# Fitting a nanobody to a bacterial PilZ domain-containing protein

The surface this nanobody covers on its target, a bacterial PilZ domain-containing protein, consists of an exposed strand, a short helix and nearby loops. It mixes hydrophobic side chains, charged groups and backbone available for hydrogen bonding.

Target sequence: MHFVKLRLRHNSIRMRLTRPEVEALASGTAVEESVAFGPGAEAVLAYGIECSDEASAADARFAGNRVVVSLPRTAAVHWAAGDEVSIEFTKMVGDGAELRVLIEKDFACLNPRRGEDEADMFPNPNAGTEC

Starting nanobody: QVQLVESGGGLVQAGGSLRLSCAASGRTYLINSMGWFRQAPGKERDIVAAIQIADGNAYYADSVKGRFTISRDNAKNTVYLQMNSLKPEDTAVYYCNAKLGIFSGDKDRDSWGQGTQVTVSS

Structure prediction before any mutation:
């Protein structure tokens, strides 16, 4: 089951991982999804998250059609074992510009998300489902 | 939490050199970048240099480019600022800064050292 969710918005990355994916990450298994636009490798966008003992800090990279977030193993293990919902960091990518990165646990939705965004949304036929 | 301890400040003649050190301790795996800021009397605190811990990419303020070098030793959780060709206008309190990755709910994205005085005399 491939379920890593990726959102790209205004120089930010958000990834959401299910419980099995968080556990796999903490055990040292990279978690990755891909989107194929065609038959060649150059037509495939990959995105995912990994951790390692050699990583001194969280990072996010883009190379070879791959969006990769990397974490220190200690941070991934702490996150998987703890109650924190998310990890958040920034990376300098130019003169004063920052890439914002948010990694979240993906909890089942029980109610629609509340806030200003609901004012601009189409009605939800399944009202009461949390997202 | 992350604690930062600066060292290496002092009095030096114009044209001289100093090397500042900043050692991080605590939950250092939360640090994504470290850097140095300085504040002269009556002035705002300004960035001097910063370094990304993951890849070593560094930033310098225009006023120090070519004279100051920031470097890191990830094994020791320490960053250094080598200050060469010092000028009287470099006189300030120098503060170490660490930008942190935050688990959900934490509000503080920065950690700061206590500051170390650098005085450049003519």
């Amino acid at each position: 089951m491939h379920f890593v969710k990726l959102r790209l918005r205004h120089n930010s990355i958000r990834m959401r991982l299910t419980r099995p994916e968080v556990e796999a990450l903490a055990s040292g298994t990279a978690v990755e999804e891909s989107v194929a636009f065609g038959p060649g490798a150059e037509a495939v966008l990959a995105y995912g998250i990994e951790c390692s003992d050699e990583a001194s800090a969280a990072d996010a990279r883009f190379a070879g059609n791959r969006v990769v977030v990397s974490l220190p193993r200690t941070a991934a293990v702490h996150w998987a074992a703890g109650d924190e919902v998310s990890i958040e960091f920034t990376k300098m990518v130019g003169d004063g510009a920052e890439l914002r990165v948010l990694i979240e646990k993906d909890f089942a939705c029980l109610n629609p998300r509340r806030g200003e965004d609901e004012a601009d949304m189409f009605p939800n036929p399944n009202a009461g489902t949390e997202c | 939490q992350v604690q930062l301890v600066e060292s290496g400040g002092g009095l030096v003649q114009a044209g001289g050199s100093l090397r500042l050190s900043c050692a991080a301790s605590g939950r250092t795996y939360l640090i994504n970048s470290m850097g140095w800021f300085r504040q002269a009397p009556g002035k705002e605190r300004d960035i001097v240099a910063a370094i990304q811990i993951a890849d070593g990419n560094a930033y310098y303020a225009d006023s120090v480019k070519g004279r100051f070098t920031i470097s890191r030793d990830n094994a020791k959780n320490t960053v250094y600022l080598q200050m060469n060709s010092l000028k009287p206008e470099d006189t300030a309190v120098y503060y170490c800064n660490a930008k942190l990755g935050i688990f959900s709910g934490d509000k503080d994205r920065d950690s700061w050292g206590q500051g170390t005085q650098v005085t450049v005399s003519s």

Every structure here is modelled, and each effect on binding is a computer's judgment of the predicted interface, with nothing measured. Numbering runs sequentially along each chain, without an antibody scheme.

At the start, the nanobody's CDR1 loop meets the target's helix, CDR2 reaches target Ser56, Ala57, Asp59 and Met92, and CDR3 follows the strand around target Ser86 and Glu88. Each variant mutates the running best, initially the starting nanobody, and is compared with it.

## 1. G101D and S104W

Q: What happens when CDR3 takes both G101D and S104W?

A: The pair is predicted to weaken binding sharply. Binder Gly101 only grazes target Glu88 and Phe89, while binder Ser104 hydrogen-bonds to the backbone of target Val85 and Ser86. The variant cannot be placed reliably. An acid near Glu88 or a bulky ring at 104 could be responsible.

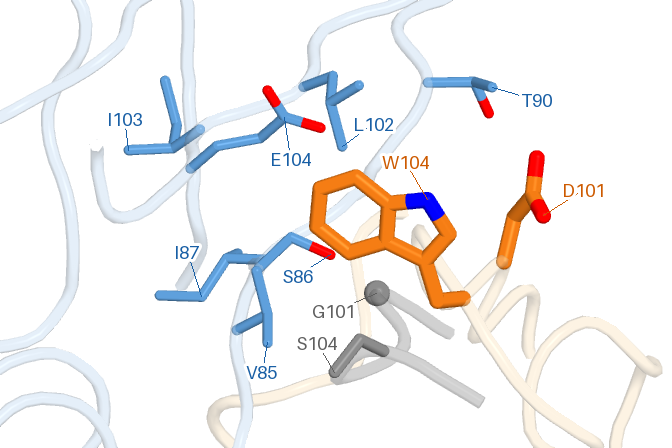
S104W and G101D overlaid on the earlier pose near target Val85, Ser86, Ile87 and Thr90, with old side chains gray, new ones orange and target residues blue. The close-ups each come from a single predicted structure, whose polar contacts are dashed; the description keeps to bonds found in a majority of the models.

## 2. A50D and S104I

Q: How does A50D in CDR2 combine with S104I in CDR3?

A: It is expected to hurt. Binder Ala50 has no lasting target contact, but isoleucine at 104 removes a hydroxyl suited to bonding with the backbone of target Val85. The variant's pose is uncertain, and the new charge at 50 may also contribute.

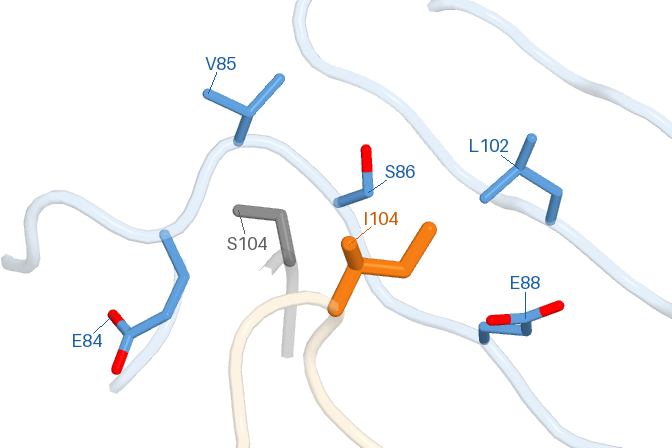
S104I beside target Glu84, Val85 and Ser86.

## 3. Y29S and D110H

Q: What about Y29S in CDR1 with D110H in CDR3?

A: Together they are predicted to impair binding. Binder Tyr29 rests against target Pro72, Thr74 and Ala75, whereas binder Asp110 makes no consistent contact. No dependable pose emerges, but losing the ring's broad cover over the helix is a plausible cause.

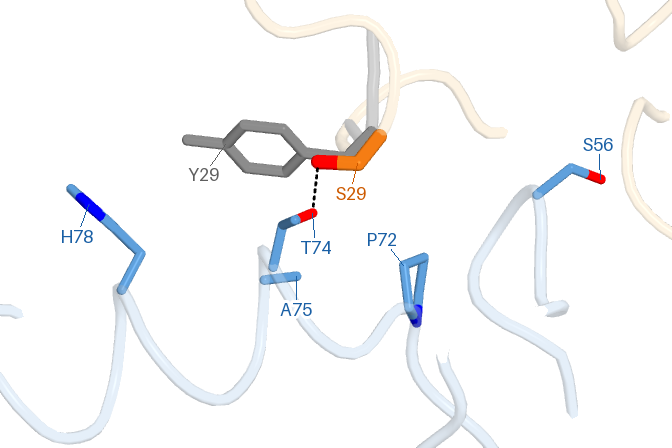
Y29S near target Pro72, Thr74 and Ala75.

## 4. D55A

Q: What does removing a CDR2 charge with D55A do?

A: This single mutation is predicted to be severely damaging. Binder Asp55 sits close to target Asp59, and since like charges repel, alanine might look like a relief. Yet the modelled complex loses any clear arrangement. The starting contacts do not explain why.

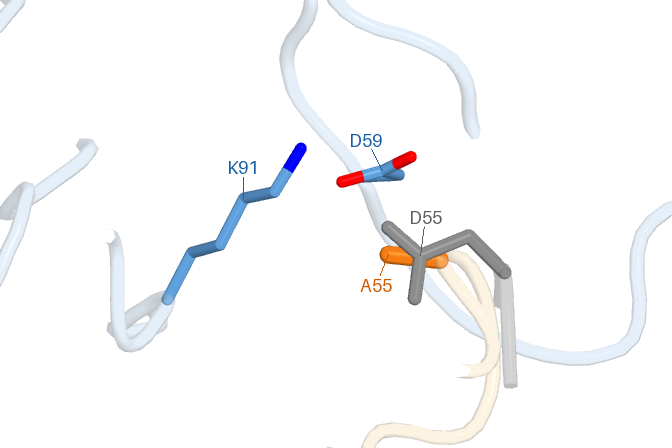
D55A with target Asp59 and Lys91.

## 5. A50G and A54V

Q: How does CDR2 respond to A50G and A54V?

A: Predicted binding weakens greatly, and the running best is still the starting nanobody. Binder Ala54 fits against target Asp59, while Ala50 has no regular partner. Valine may crowd that fit, or glycine may loosen the loop. The pose is too uncertain to say which.

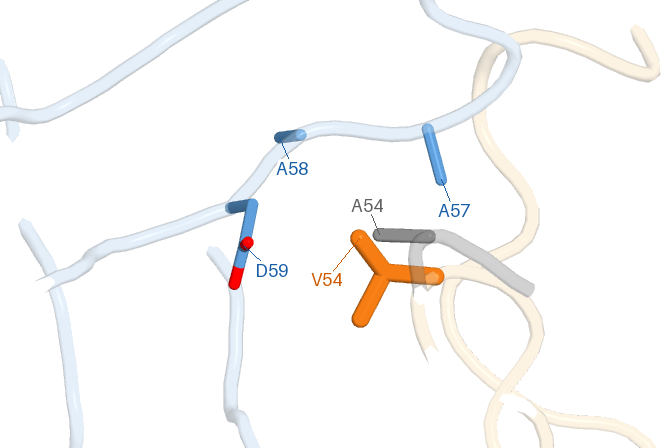
A54V next to target Ala57, Ala58 and Asp59.

## 6. F103L and S104G

Q: What follows from shrinking two CDR3 neighbours with F103L and S104G?

A: The pair is predicted to be tolerated, with no real gain, and is not kept. Binder Phe103 nestles among target His78, Trp79, Glu84 and Ile87, and leucine retains all but Trp79. Glycine at 104 gives up the Val85 contacts but keeps the backbone-to-backbone hydrogen bond with target Ser86, which needs no side chain.

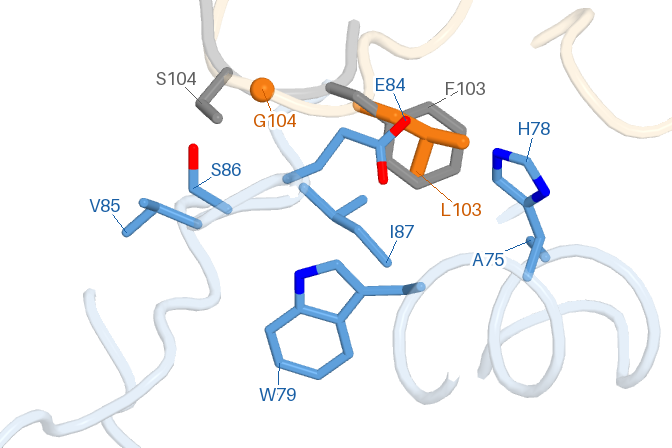
F103L and S104G with target His78, Trp79, Val85, Ser86 and Ile87.

## 7. F103I

Q: And F103I on its own?

A: Binding is predicted to stay about level, so Phe103 remains. Isoleucine leaves the phenylalanine's pocket and only brushes target Ser86, while binder Ser104 loses its hold on target Val85 and Ser86. The contacts do not explain why these losses cost so little.

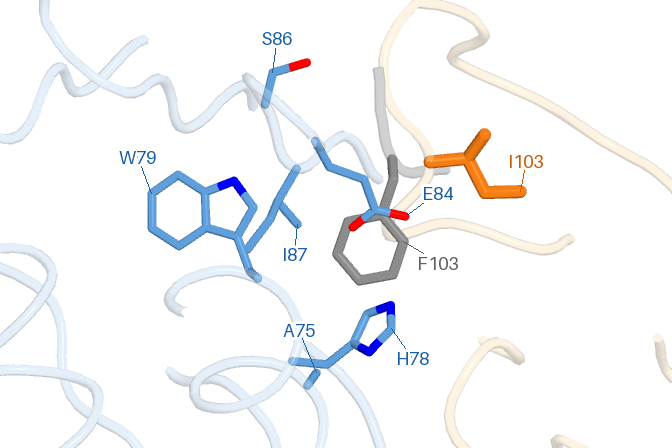
F103I among target His78, Trp79, Ser86 and Ile87.

## 8. D55R and S104N

Q: What if D55R reverses a CDR2 charge while S104N alters CDR3?

A: This is expected to hurt badly. Arginine might seem a natural partner for target Asp59, and asparagine can hydrogen-bond as serine does, yet no trustworthy pose results. Given D55A, losing the aspartate may be enough, although the mutation at 104 cannot be cleared.

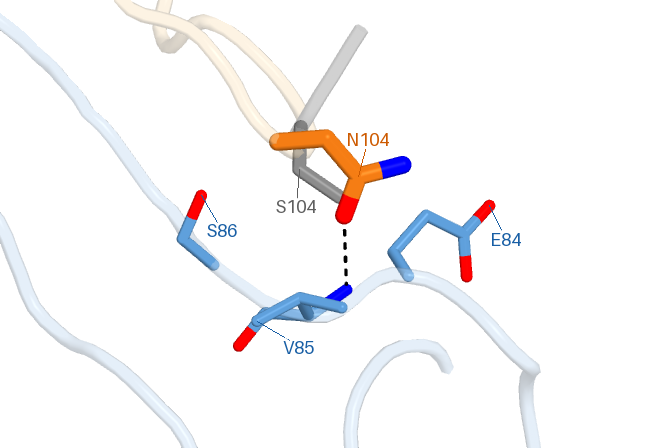
S104N alongside target Glu84, Val85 and Ser86.

## 9. N32Q and K99R

Q: What comes of two conservative mutations, N32Q in CDR1 and K99R in CDR3?

A: They are predicted to strengthen binding, and both enter the running best. Binder Asn32 hydrogen-bonds to the backbone of target Thr90; the longer glutamine instead lies against target Ala58 and Phe89. Arg99 just reaches target Glu98, where lysine had no stable partner. Binder Ser104 loses its Val85 and Ser86 contacts in this model, so the new contacts may outweigh that loss.

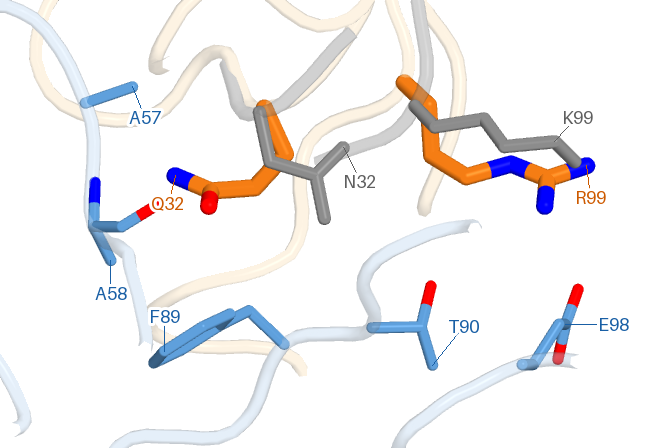
N32Q and K99R with target Ala58, Phe89, Thr90 and Glu98.

## 10. Q52N

Q: What does shortening a CDR2 side chain with Q52N do?

A: It is predicted to improve binding and is carried forward. Binder Gln52 touches target Lys91 and Met92 and hydrogen-bonds to the Met92 backbone. Asparagine lets go of Lys91 but keeps both Met92 interactions, and binder Ala50 now meets Met92 too. The shorter amide may let CDR2 settle closer around the methionine.

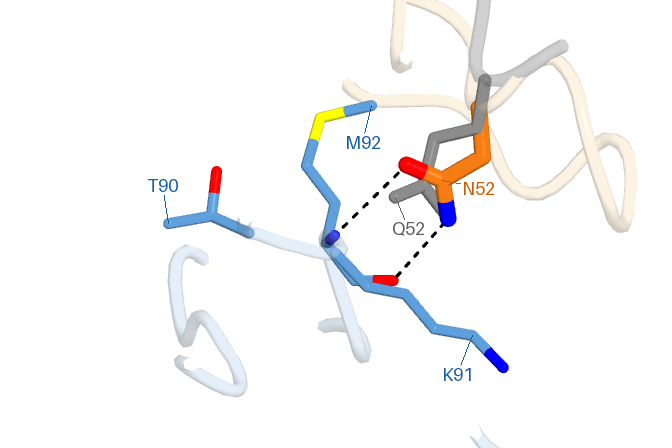
Q52N beside target Thr90, Lys91 and Met92.

## 11. R99Y and I102Q

Q: How do R99Y and I102Q fare in CDR3?

A: They are predicted to impair binding heavily. In the running best, binder Arg99 now forms a salt bridge with target Glu98, and binder Ile102 pairs its backbone with that of target Glu88. The variant has no convincing placement. Tyrosine cannot replace the salt bridge, making it the likelier culprit, though neither mutation is isolated.

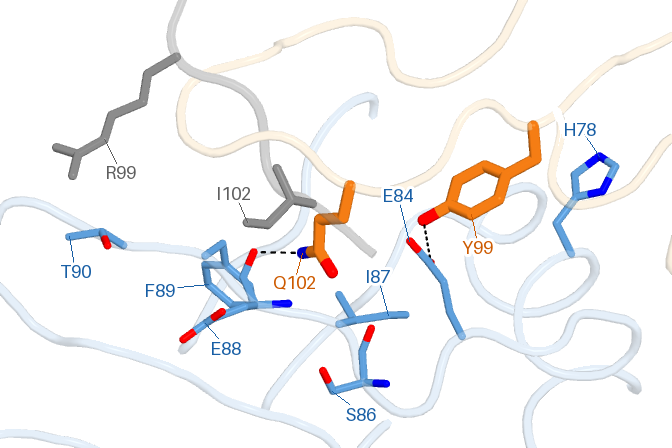
I102Q and R99Y with target Ile87, Glu88, Phe89 and Thr90.

## 12. Y59P, I102R and S104H

Q: What happens with Y59P in CDR2 plus I102R and S104H in CDR3?

A: The trio is predicted to be advantageous and becomes the running best. Binder Arg102 keeps the backbone bond to target Glu88 and adds a salt bridge and side-chain packing there. Binder Pro59 sits against target Met92, which tyrosine only skimmed, and binder Asn57 gains a hydrogen bond to the Met92 backbone.

Ser104 had regained its strand contacts by this point. Histidine keeps the Ser86 backbone pairing and touches Val85, but drops the Val85 hydrogen bond and a contact with target Glu84. This variant cannot apportion the credit.

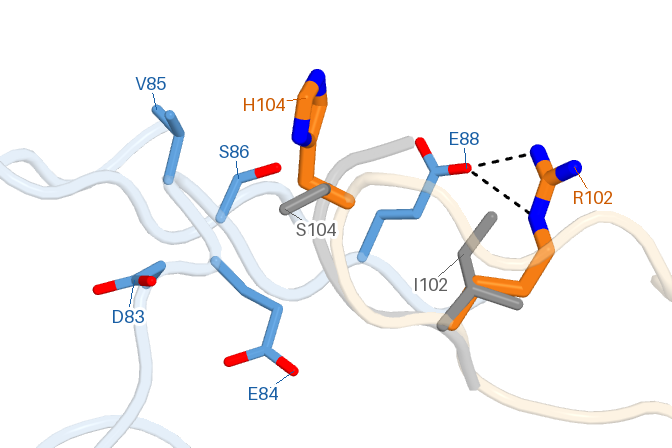
I102R and S104H along target Glu84, Val85, Ser86 and Glu88.

## 13. I51M and N57S

Q: What is the effect of I51M and N57S in CDR2?

A: Weaker binding is predicted. Binder residue 51 hardly reaches target Met92 in either form. Serine at 57 loses asparagine's hydrogen bond to the Met92 backbone, perhaps because it is too short. Binder Asn74, in the framework, also parts from target Ser56.

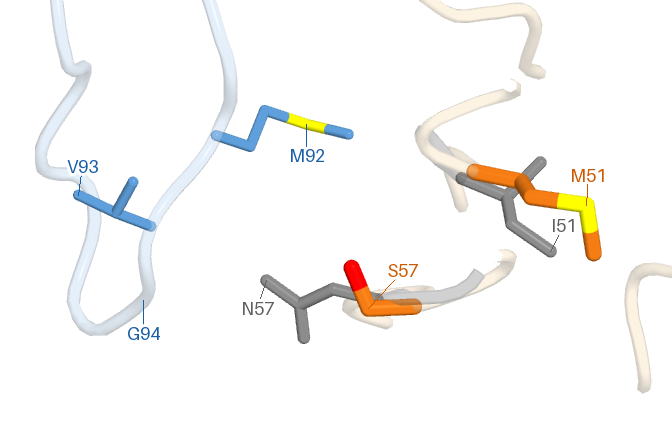
N57S and I51M near target Met92, Val93 and Gly94.

## 14. D55Y and G101V

Q: How about D55Y in CDR2 with G101V in CDR3?

A: The combination is predicted to be very damaging, and its pose is unresolved. In the running best, binder Asp55 remains near target Asp59 but also forms a salt bridge with target Lys91. That attraction may explain why every replacement at 55 has accompanied a steep decline. Valine's own effect, near target Glu88 and Phe89, is unknown.

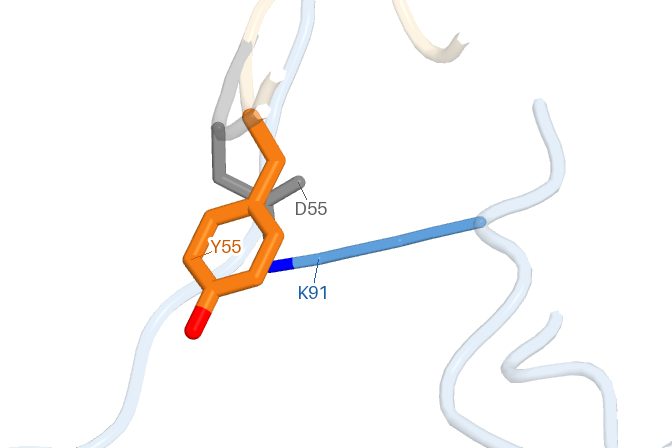
D55Y with target Lys91.

## 15. Y29S and F103N

Q: What if Y29S in CDR1 is paired with F103N in CDR3?

A: A large loss of binding is predicted. Both binder rings lean on the target's helix: Tyr29 at Thr74 and Ala75, and Phe103 at Ala75, His78 and Trp79. Small polar replacements probably strip away too much hydrophobic contact, although the variant gives no reliable pose to confirm it.

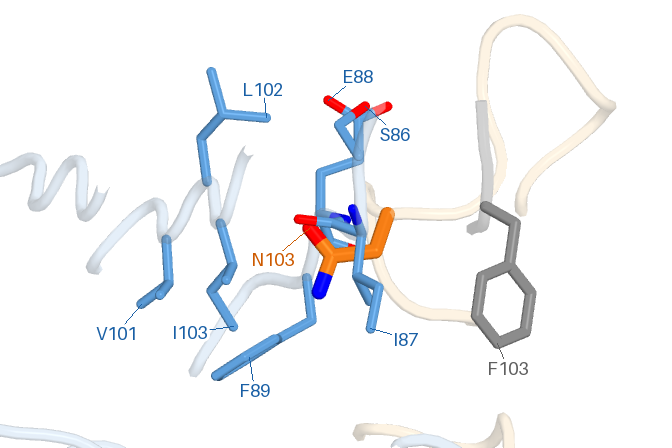
F103N overlaid on the earlier pose near target Ser86, Ile87, Glu88 and Phe89.

## 16. R102E, F103R and H104Q

Q: How does rewriting CDR3 with R102E, F103R and H104Q turn out?

A: It is expected to hurt severely, leaving no credible pose. Glutamate at 102 would face target Glu88 with a like charge, and arginine at 103 would bring a charge to the largely hydrophobic site by target Trp79 and Ile87. Either could suffice, which obscures the effect of glutamine near target Val85.

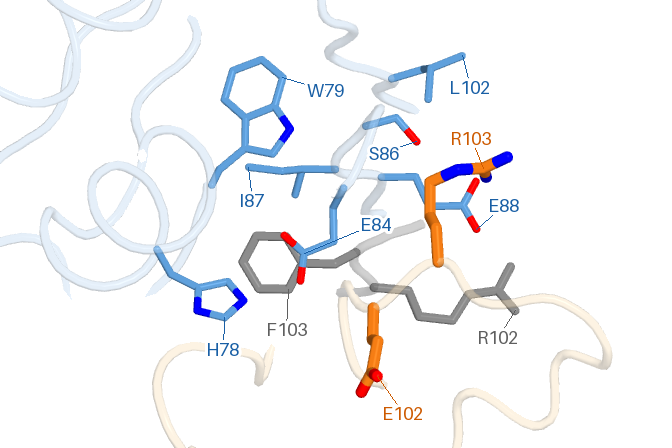
F103R and R102E overlaid on the earlier pose with target His78, Trp79, Ile87 and Glu88.

## 17. R102I

Q: What does restoring the original residue with R102I do?

A: The reversal is predicted to weaken binding, so arginine stays. Isoleucine preserves the backbone bond to target Glu88 but loses the salt bridge and packing. As the only mutation, it shows that the arginine side chain contributes in the model.

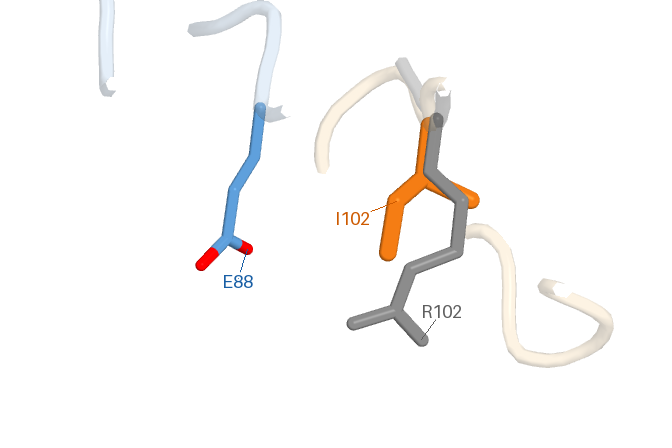
R102I opposite target Glu88.

## 18. G101L and H104S

Q: What results from G101L and H104S in CDR3?

A: The pair is expected to help and joins the running best. Where glycine made only glancing contact, binder Leu101 presses against hydrophobic target Ile87 and Phe89. The restored Ser104 keeps the Ser86 backbone pairing and adds hydrogen bonds to the backbone of target Val85 and Ser86. Binder Gln32 gains one to the backbone of target Ala58, while contacts with target Pro72 and Ser56 from binder Tyr29 and Asn74 lapse. Either mutation, or both, could supply the gain.

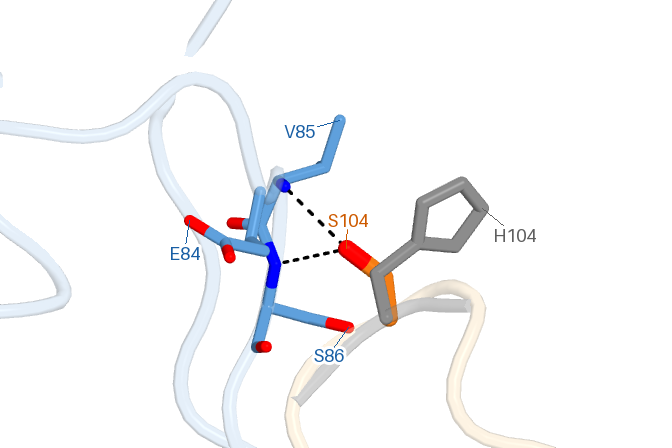
H104S beside target Glu84, Val85 and Ser86.

## What this target wants from a binder

Variant 18 is the overall best, carrying N32Q, Q52N, Y59P, K99R, G101L and I102R. Its interface is modelled with confidence, and it is predicted to bind far better than the starting nanobody.

Final nanobody: QVQLVESGGGLVQAGGSLRLSCAASGRTYLIQSMGWFRQAPGKERDIVAAINIADGNAPYADSVKGRFTISRDNAKNTVYLQMNSLKPEDTAVYYCNARLLRFSGDKDRDSWGQGTQVTVSS

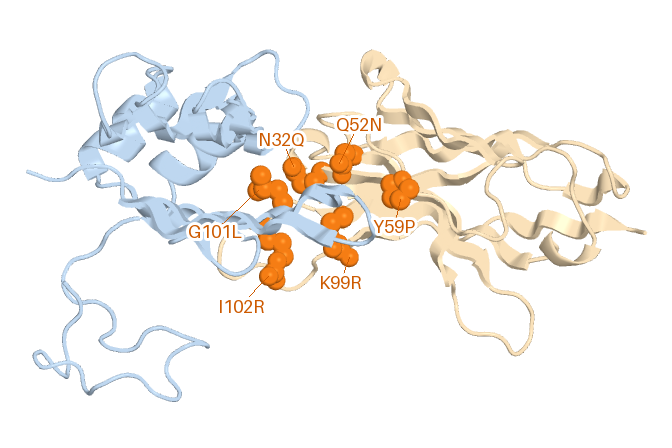
The final complex, with the target pale blue, the binder pale orange and side chains that differ from the start as orange spheres.

The predictions favor a CDR3 that pairs its backbone with target Ser86 and Glu88, through binder positions 104 and 102. Serine suits 104, though glycine and histidine also appear in variants that hold up. Three complementary charges accompany this pairing: binder Arg102 with target Glu88, Arg99 with Glu98, and Asp55 with Lys91. Single mutations support Arg102 and Asp55 most directly.

Hydrophobic contact comes from binder Leu101 against target Ile87 and Phe89, and from Tyr29 and Phe103 against the helix. Position 103 tolerates leucine or isoleucine. Binder Gln32 spans target Ala58 and Phe89. Around target Met92, the models favor asparagines at binder positions 52 and 57 to bond to its backbone, with compact Ala50 and Pro59 alongside.

The predictions argue most firmly against replacing Asp55, despite its acidic neighbour, or giving up Arg102. On the weaker evidence of combined mutations, they also disfavor shrinking Tyr29 or Asn57, removing the charge at 99, putting an acid at 101 or 102, making 103 polar or charged, and placing a large hydrophobic side chain at 104.